# A nanobody against a charged face of an AsnC/Lrp protein

A surface rich in charged side chains poses a chemical problem: a binder must displace the water around those groups and offer suitable partners in return. The site studied here mixes acidic and basic residues with a few nonpolar ones, spread over helices and loops. The target is a transcription regulator AsnC/Lrp ligand binding domain-containing protein from unclassified Candidatus Bathyarchaeota, and the binder is a 120-residue nanobody. All structures and binding effects described here come from computation, not measurement.

Target sequence: MRAYIFVKTKPATSLRVVDRIKKRVKEVVQADAIYGRFDAVIIIEAPDLDSINEILYKVIEKDPNIIHTETSLVLSS

Starting nanobody: QVQLVESGGGLVQAGGSLRLSCAASGSSVRDYSLGWYRQAPGKQREVVATSPSDGYTYYADSVKGRFTISRDNDKNTVDLQMNNLKPEDTADYYCRASGVDDDGTYVPYWGQGTQVTVSS

The two are predicted to dock like this:
Amino acid sequence: MRAYIFVKTKPATSLRVVDRIKKRVKEVVQADAIYGRFDAVIIIEAPDLDSINEILYKVIEKDPNIIHTETSLVLSS
Amino acid sequence: QVQLVESGGGLVQAGGSLRLSCAASGSSVRDYSLGWYRQAPGKQREVVATSPSDGYTYYADSVKGRFTISRDNDKNTVDLQMNNLKPEDTADYYCRASGVDDDGTYVPYWGQGTQVTVSS
């Protein structure tokens, strides 16, 4: 199961957030700082929805520079 | 780090029961999410049951009422009681532990698997 996590960060922190999440979550496939509506995107692969939610709650949502996240699941594997 | 070793797989007749056990070593799994997953030949790995450290137990619809997951944080184990087994339950069964390690890294750990074969 693959998820796209769109992240809004505090100003000027998106590169640090991306670097920190890549180091702290082994299941990250790709993470990039981006410009636009969101400041970063994090792509994870995990075996089920509960595993994706665990990563969200235990790591991503605890990051001090992350204000808001929106998660989309990939419809096909 | 956590190492996981599954046991209890084997050959059983349809309608029978098996109990799978997963022993963890290296670190306590008290704060980890524990689960059983299975993979039949030619199919994708699927969730069977999970026991999160701070949430509700989950069961796949195909096993509800037949399978029971139980964790023992003192023995550092997670077990799967499988009752009323069906041929479609035939698969390799894998134990998984996931959580935040001492260095702050979120890591999944997998066992090597144990084979369950259900004959008609």
């Amino acid at each position: 199961m693959r998820a796209y996590i769109f992240v809004k960060t505090k100003p000027a922190t998106s590169l640090r957030v991306v670097d920190r999440i890549k180091k702290r979550v082994k299941e990250v496939v790709q993470a990039d700082a981006i410009y636009g509506r969101f400041d970063a995107v994090i792509i994870i692969e995990a075996p089920d929805l509960d595993s994706i939610n665990e990563i969200l709650y235990k790591v991503i949502e605890k990051d001090p520079n992350i204000i808001h996240t929106e998660t989309s699941l990939v419809l096909s594997s | 780090q956590v190492q996981l070793v599954e046991s209890g797989g084997g050959l059983v007749q349809a309608g029978g029961s098996l109990r799978l056990s997963c022993a963890a070593s290296g670190s306590s799994v008290r704060d980890y999410s524990l689960g059983w997953y299975r993979q039949a030949p030619g199919k994708q790995r699927e969730v069977v049951a999970t026991s999160p450290s701070d949430g509700y137990t989950y069961y796949a619809d195909s096993v509800k009422g037949r399978f029971t997951i139980s964790r023992d944080n003192d023995k550092n184990t997670v077990d799967l009681q499988m009752n009323n087994l069906k041929p479609e339950d035939t698969a390799d069964y894998y134990c998984r532990a996931s959580g935040v390690d001492d260095d702050g890294t979120y890591v999944p750990y997998w066992g090597q698997g144990t084979q369950v074969t259900v004959s008609s």

Numbering is sequential along each chain and follows no antibody scheme. Each design is made from, and compared with, the best one so far, called the parent.

In the starting model, binder Y106 in CDR3 lies against target V25, E54, I55 and V59, hydrogen bonds to E54, and pairs its backbone with those of R24 and K26. Binder R96, S98, V100, T105, V107 and P108 complete that loop's contacts. From the framework, binder Y37, V47 and W110 cover target P47 and D48.

## CDR1 and CDR3 beside the target's glutamates

Introduced into the starting nanobody, S33→N produces a large loss in predicted binding. Binder S33 in CDR1 only grazes target E54, yet with asparagine the complex cannot be modelled reliably. The longer amide may fit poorly there, although so faint a contact does not establish the cause.

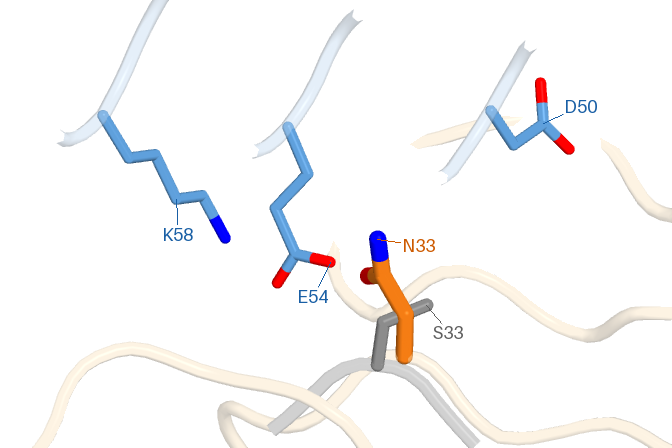
S33→N near target D50, E54 and K58, with the old side chain in gray, the new one in orange and target residues in blue. These views use one predicted model apiece and draw its polar contacts as dashes; the description keeps to bonds found in a majority of the models.

It seems from the predictions that the P108→E variant binds far less strongly than the parent. Binder P108 in CDR3 rests against target E27, whereas the variant finds no well-defined position. Repulsion between neighboring carboxylates is a plausible reason.

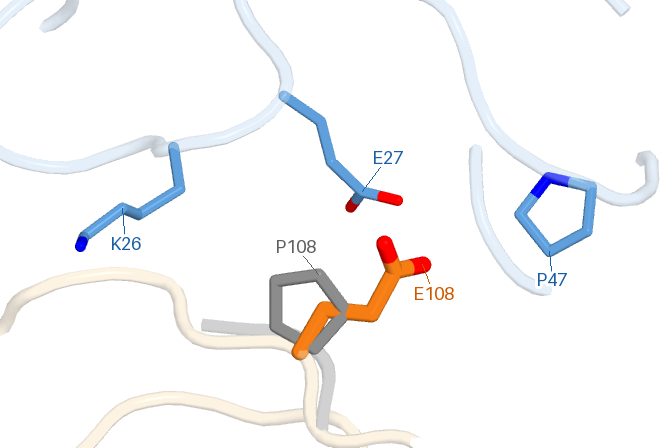
P108→E, overlaid on the parent's pose, with target K26, E27 and P47.

## CDR2 and the region around target D50

With P52→R, the binder may well bind more avidly, according to the model. Binder P52 in CDR2 has no lasting contact with the target, while arginine forms a salt bridge with target D50. Its length and positive charge probably suit this acidic patch. This design becomes the parent.

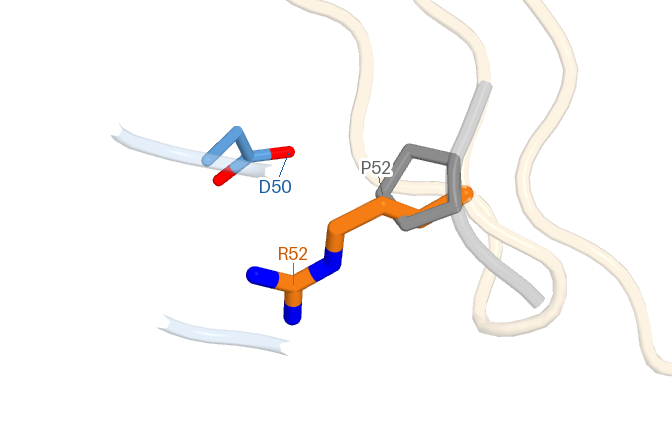
P52→R with target D50.

Probably, Y56→R leaves the modelled binder holding the target about as tightly as before. Neither side chain at this CDR2 position engages the target steadily, which suggests that a positive charge adds little without a partner. The parent keeps Y56.

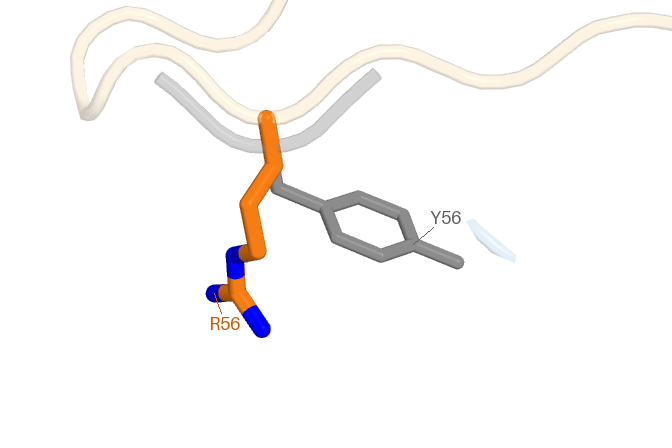
Y56→R, with no target residue close enough to draw.

## CDR3 across the center of the site

Variant R96→K, modelled against the target, shows a large loss in affinity. Binder R96 forms a salt bridge with target E27, lies against P47 and hydrogen bonds to S51. Lysine keeps the charge but yields no dependable complex, so arginine's reach and its flat, hydrogen-bonding guanidinium group appear to matter.

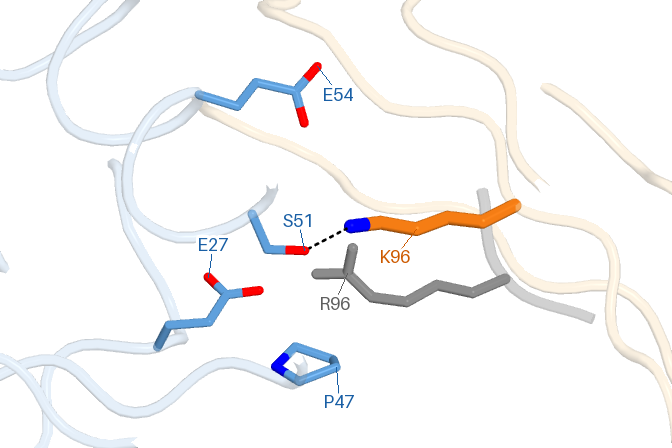
R96→K with target E27, P47, S51 and E54.

Introduced together into the parent, R96→L and S98→N produce a large loss in computed binding. Leucine gives up arginine's contacts and merely brushes target S51. Binder N98 trades serine's hydrogen bond to target E54 for one to S51, while still lying against E54. Binder Y106 also loses its hydrogen bonds to target K26 and E54. New contacts elsewhere, including binder T50 with target D50, apparently fail to compensate, and the shares of the two changes are unknown.

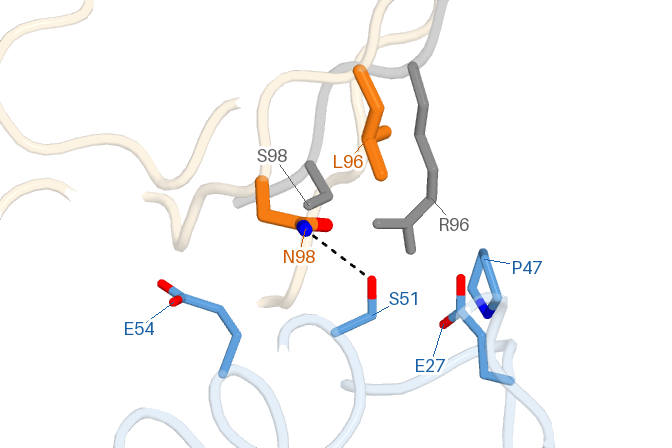
R96→L and S98→N with target E27, P47, S51 and E54.

The variant with R96→A and Y106→K seems, in the prediction, to bind far less strongly than the parent. It removes both the arginine spanning target E27, P47 and S51 and the ring lying on target V25, E54 and I55. No reliable arrangement emerges, and either change could be responsible.

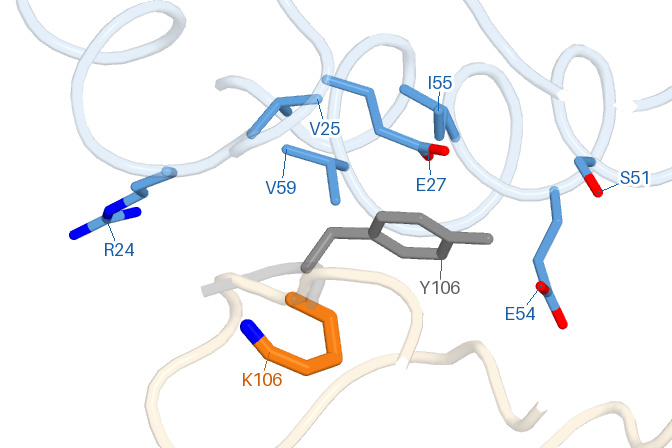
Y106→K, overlaid on the parent's pose, with target residues including V25, E54 and I55.

With R30→E and P108→T, the binder is predicted to bind more avidly. Binder position 30 in CDR1 has no steady contact before or after, while T108 replaces proline's packing on target E27 with a hydrogen bond. Binder Y106 gains contact with E27 but loses its backbone bond to target K26, and binder R96 loses its salt bridge. A neutral hydroxyl is a reasonable neighbor for a carboxylate, but the gain cannot be assigned to either change alone. Both pass into the new parent.

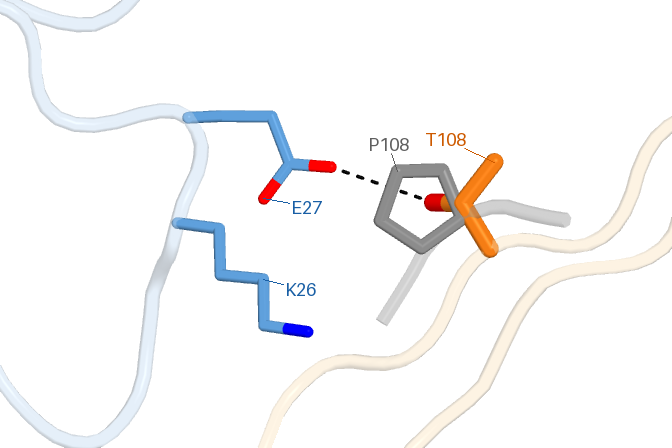
P108→T with target K26 and E27.

Probably, S98→N with G104→S leaves predicted binding much weaker. In the parent, binder S98 hydrogen bonds to target E54, and binder G104 skims target R24 and V59. The variant cannot be placed with confidence. Asparagine may disturb the hydrogen bond, or serine may restrict a loop shape that glycine allows.

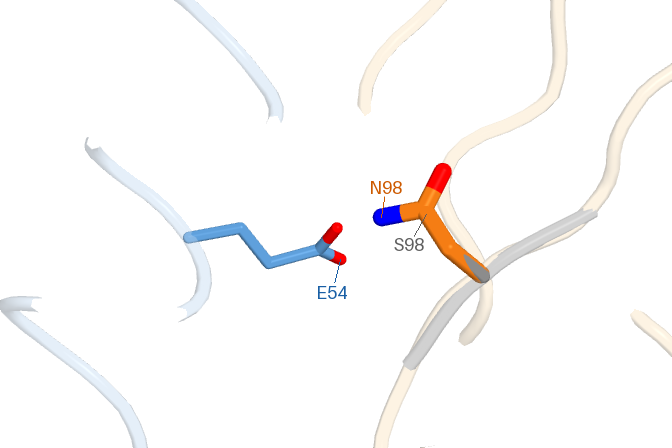
S98→N, overlaid on the parent's pose, with target E54.

## The helix bearing target E54 and K58

Variant S53→D shows a loss in computed affinity. Binder S53 in CDR2 lightly touches target K58, whereas aspartate forms a salt bridge with it and a hydrogen bond to target Y57. The nanobody shifts, gaining CDR1 hydrogen bonds while binder Y37 leaves target P47 and D48 for D50. The lost framework contacts may outweigh the new bonds.

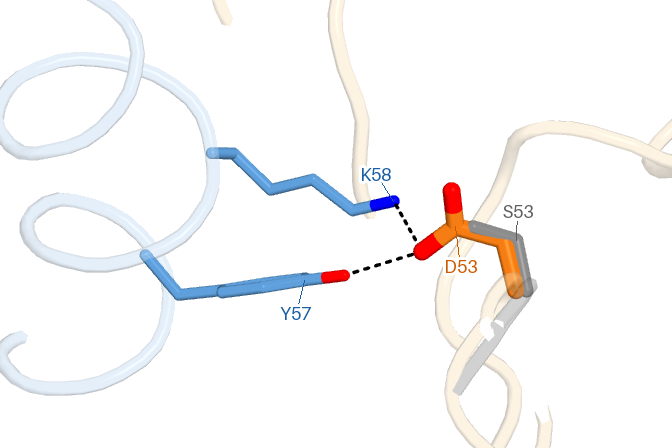
S53→D with target Y57 and K58, the parent overlaid on the variant's pose.

Introduced into the parent, S53→H and D103→V produce a large predicted loss in binding. Binder S53 and D103 make only glancing contact with target K58 and R24, respectively, yet the variant has no settled binding position. These contacts do not explain the result.

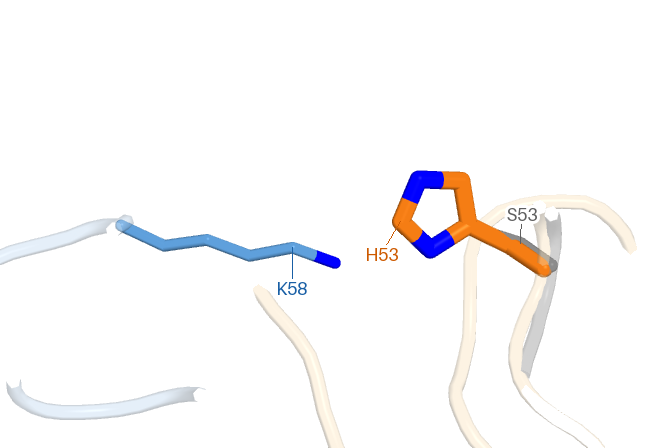
S53→H, overlaid on the parent's pose, with target K58.

It seems that the variant with S53→L and R96→D binds far less strongly in the model. The parent's R96 still meets target P47 and S51, and its S53 sits at the edge of target K58; the variant gives no trustworthy complex. A short acid at binder position 96 probably suits its acidic surroundings poorly, though the leucine may contribute.

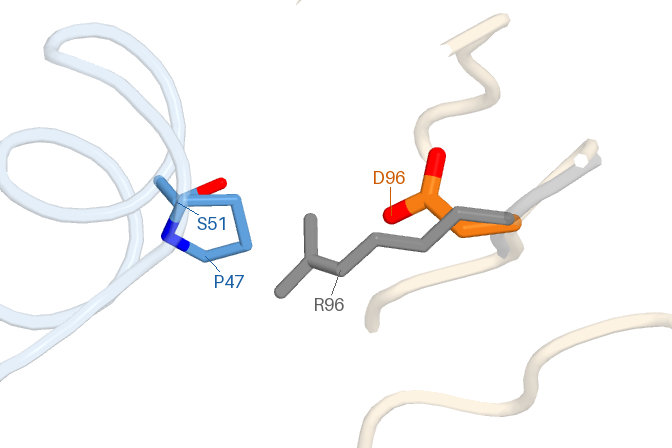
R96→D, overlaid on the parent's pose, with target P47 and S51.

With S33→A and Y106→F, the binder is expected to bind much less avidly. Each change removes a hydroxyl from a residue near target E54, which binder S33 grazes and binder Y106 engages through a hydrogen bond. Although the ring remains, no clear binding arrangement is found. The tyrosine hydroxyl may be important, but this pair does not isolate it.

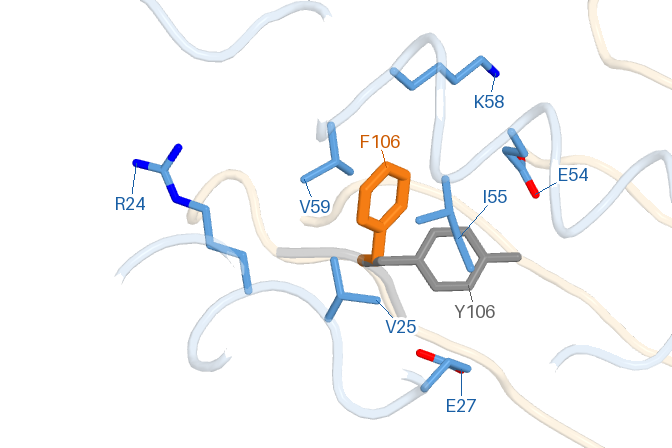
Y106→F, overlaid on the parent's pose, with target residues including R24, E27, E54 and I55.

Probably, S53→W with T105→N leaves the modelled binder attached less tightly. Tryptophan lies against target K58, which serine scarcely reaches, and asparagine preserves threonine's contact with target R24. Binder S33 also gains a hydrogen bond to target E54. The contacts offer no evident reason for the loss.

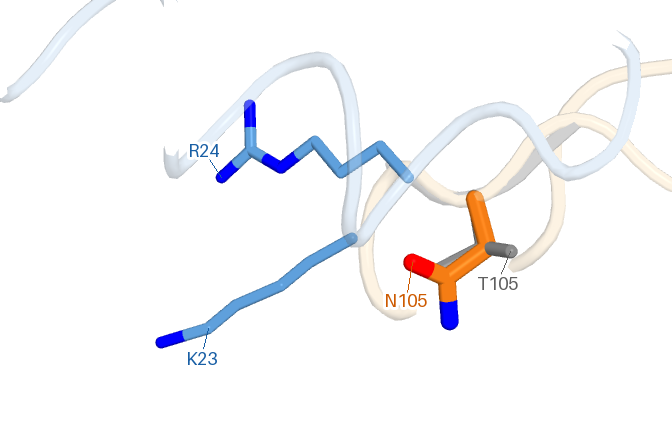
T105→N with target K23 and R24.

## CDR1 and CDR2 at the rim

Variant D31→Q, assessed against the target, shows a loss in predicted affinity. Neither residue at this CDR1 position holds a steady target contact, so any effect is presumably indirect, perhaps through loop shape or overall charge.

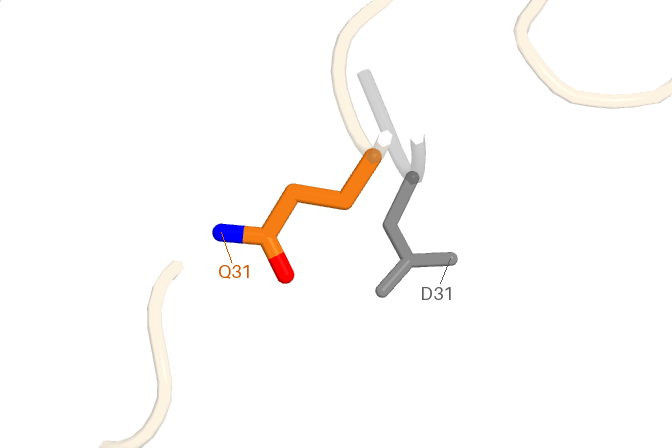
D31→Q, with no target residue near enough to show.

Introduced into the parent, T50→K produces essentially no net change in computed binding. Binder T50 in CDR2 hydrogen bonds to target D50. Lysine forms salt bridges with target D48 and D50 and a hydrogen bond to S51, and binder R52 regains a bridge to D50 that is absent in this parent. The cost of stripping water from these charges may cancel the benefit. Threonine is retained.

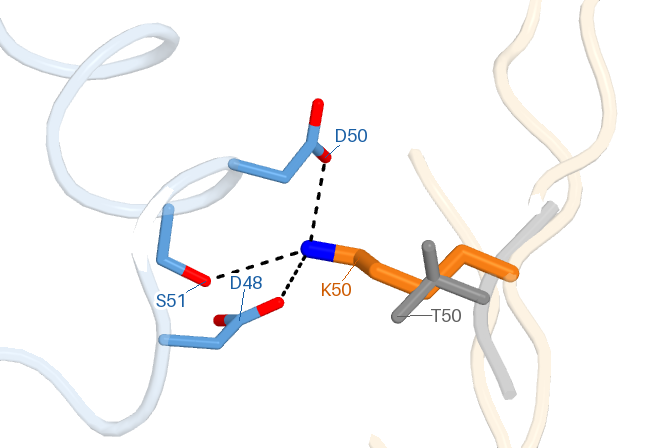
Binder T50→K with target D48, D50 and S51.

## The loops facing target E27 and K58

It seems from the calculation that the Y106→R variant binds far less strongly than the parent. Binder Y106 rests on target E27, E54 and I55, with hydrogen bonds to E54 and the backbone of R24. Arginine gives no reliable complex despite the nearby acids, suggesting that this spot favors tyrosine's shape and bonding over a complementary charge.

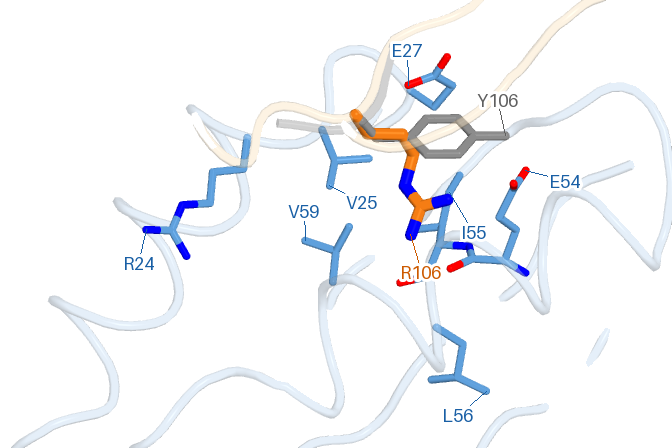
Y106→R, overlaid on the parent's pose, with target residues including R24, E27, E54 and I55.

With T108→A, the modelled binder may well bind more avidly. Threonine's hydrogen bond to target E27 disappears, and alanine only brushes target K26 and E27. That bond therefore appears dispensable. The contacts do not explain the gain, though a small neutral side chain may leave E27 more room and more access to water. This design becomes the parent.

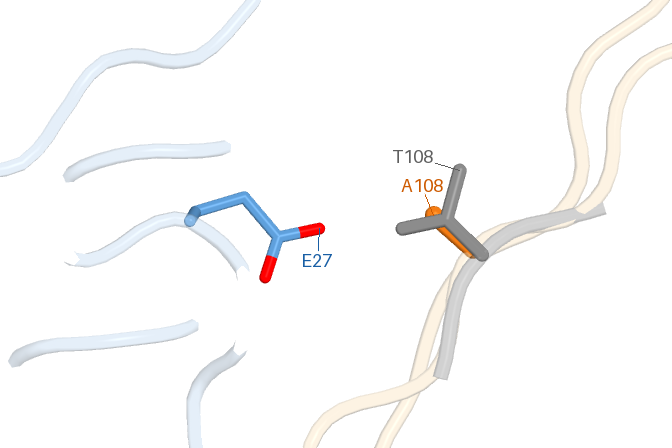
T108→A with target E27.

Probably, D31→Q leaves this new parent binding less tightly, as predicted for the previous one. Here binder D31 lightly touches target K58, while glutamine makes no lasting contact. Loss of a weak electrostatic attraction would fit both results, and the aspartate stays.

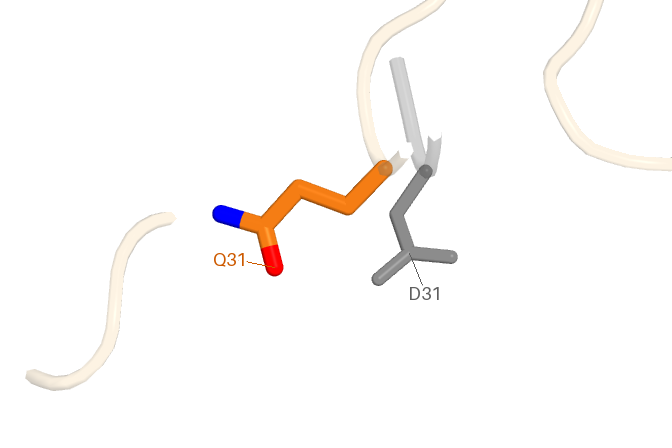
D31→Q in the parent carrying A108, with no target residue close enough to draw.

## The interface as a whole

The best design carries R30→E, P52→R and P108→A. It is predicted to bind far better than the starting nanobody, and its interface is modelled with confidence.

Final sequence: QVQLVESGGGLVQAGGSLRLSCAASGSSVEDYSLGWYRQAPGKQREVVATSRSDGYTYYADSVKGRFTISRDNDKNTVDLQMNNLKPEDTADYYCRASGVDDDGTYVAYWGQGTQVTVSS

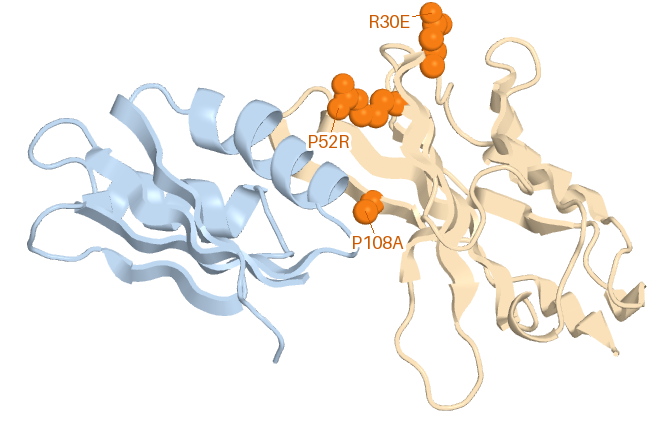
The final complex, with the target in pale blue, the binder in pale orange and side chains that differ from the start as orange spheres.

The predictions favor an interface built on CDR3, with arginine at binder position 96 against target P47 and S51, and tyrosine at 106 against target E27, E54 and I55. Every design replacing either residue fares far worse. Around them, the small hydroxyl residues S98 and T50 of the binder bond to target E54 and D50, binder V100 lies on target K58 and V59, and binder T105 meets target R24. The aromatic and aliphatic framework residues Y37, V47 and W110 cover target P47 and D48.

At the binder's rim, the predictions favor a small neutral residue at 108, serine at 33 and 53, aspartate at 31 and arginine at 52, although that arginine's salt bridge does not persist in the final model. Binder E30 is carried along without a separate test. The predictions argue against placing an acid at 108 beside target E27, and against adding salt bridges that draw the framework away from target P47 and D48. On this charged surface, they favor preserving the fit of the central side chains over accumulating polar contacts.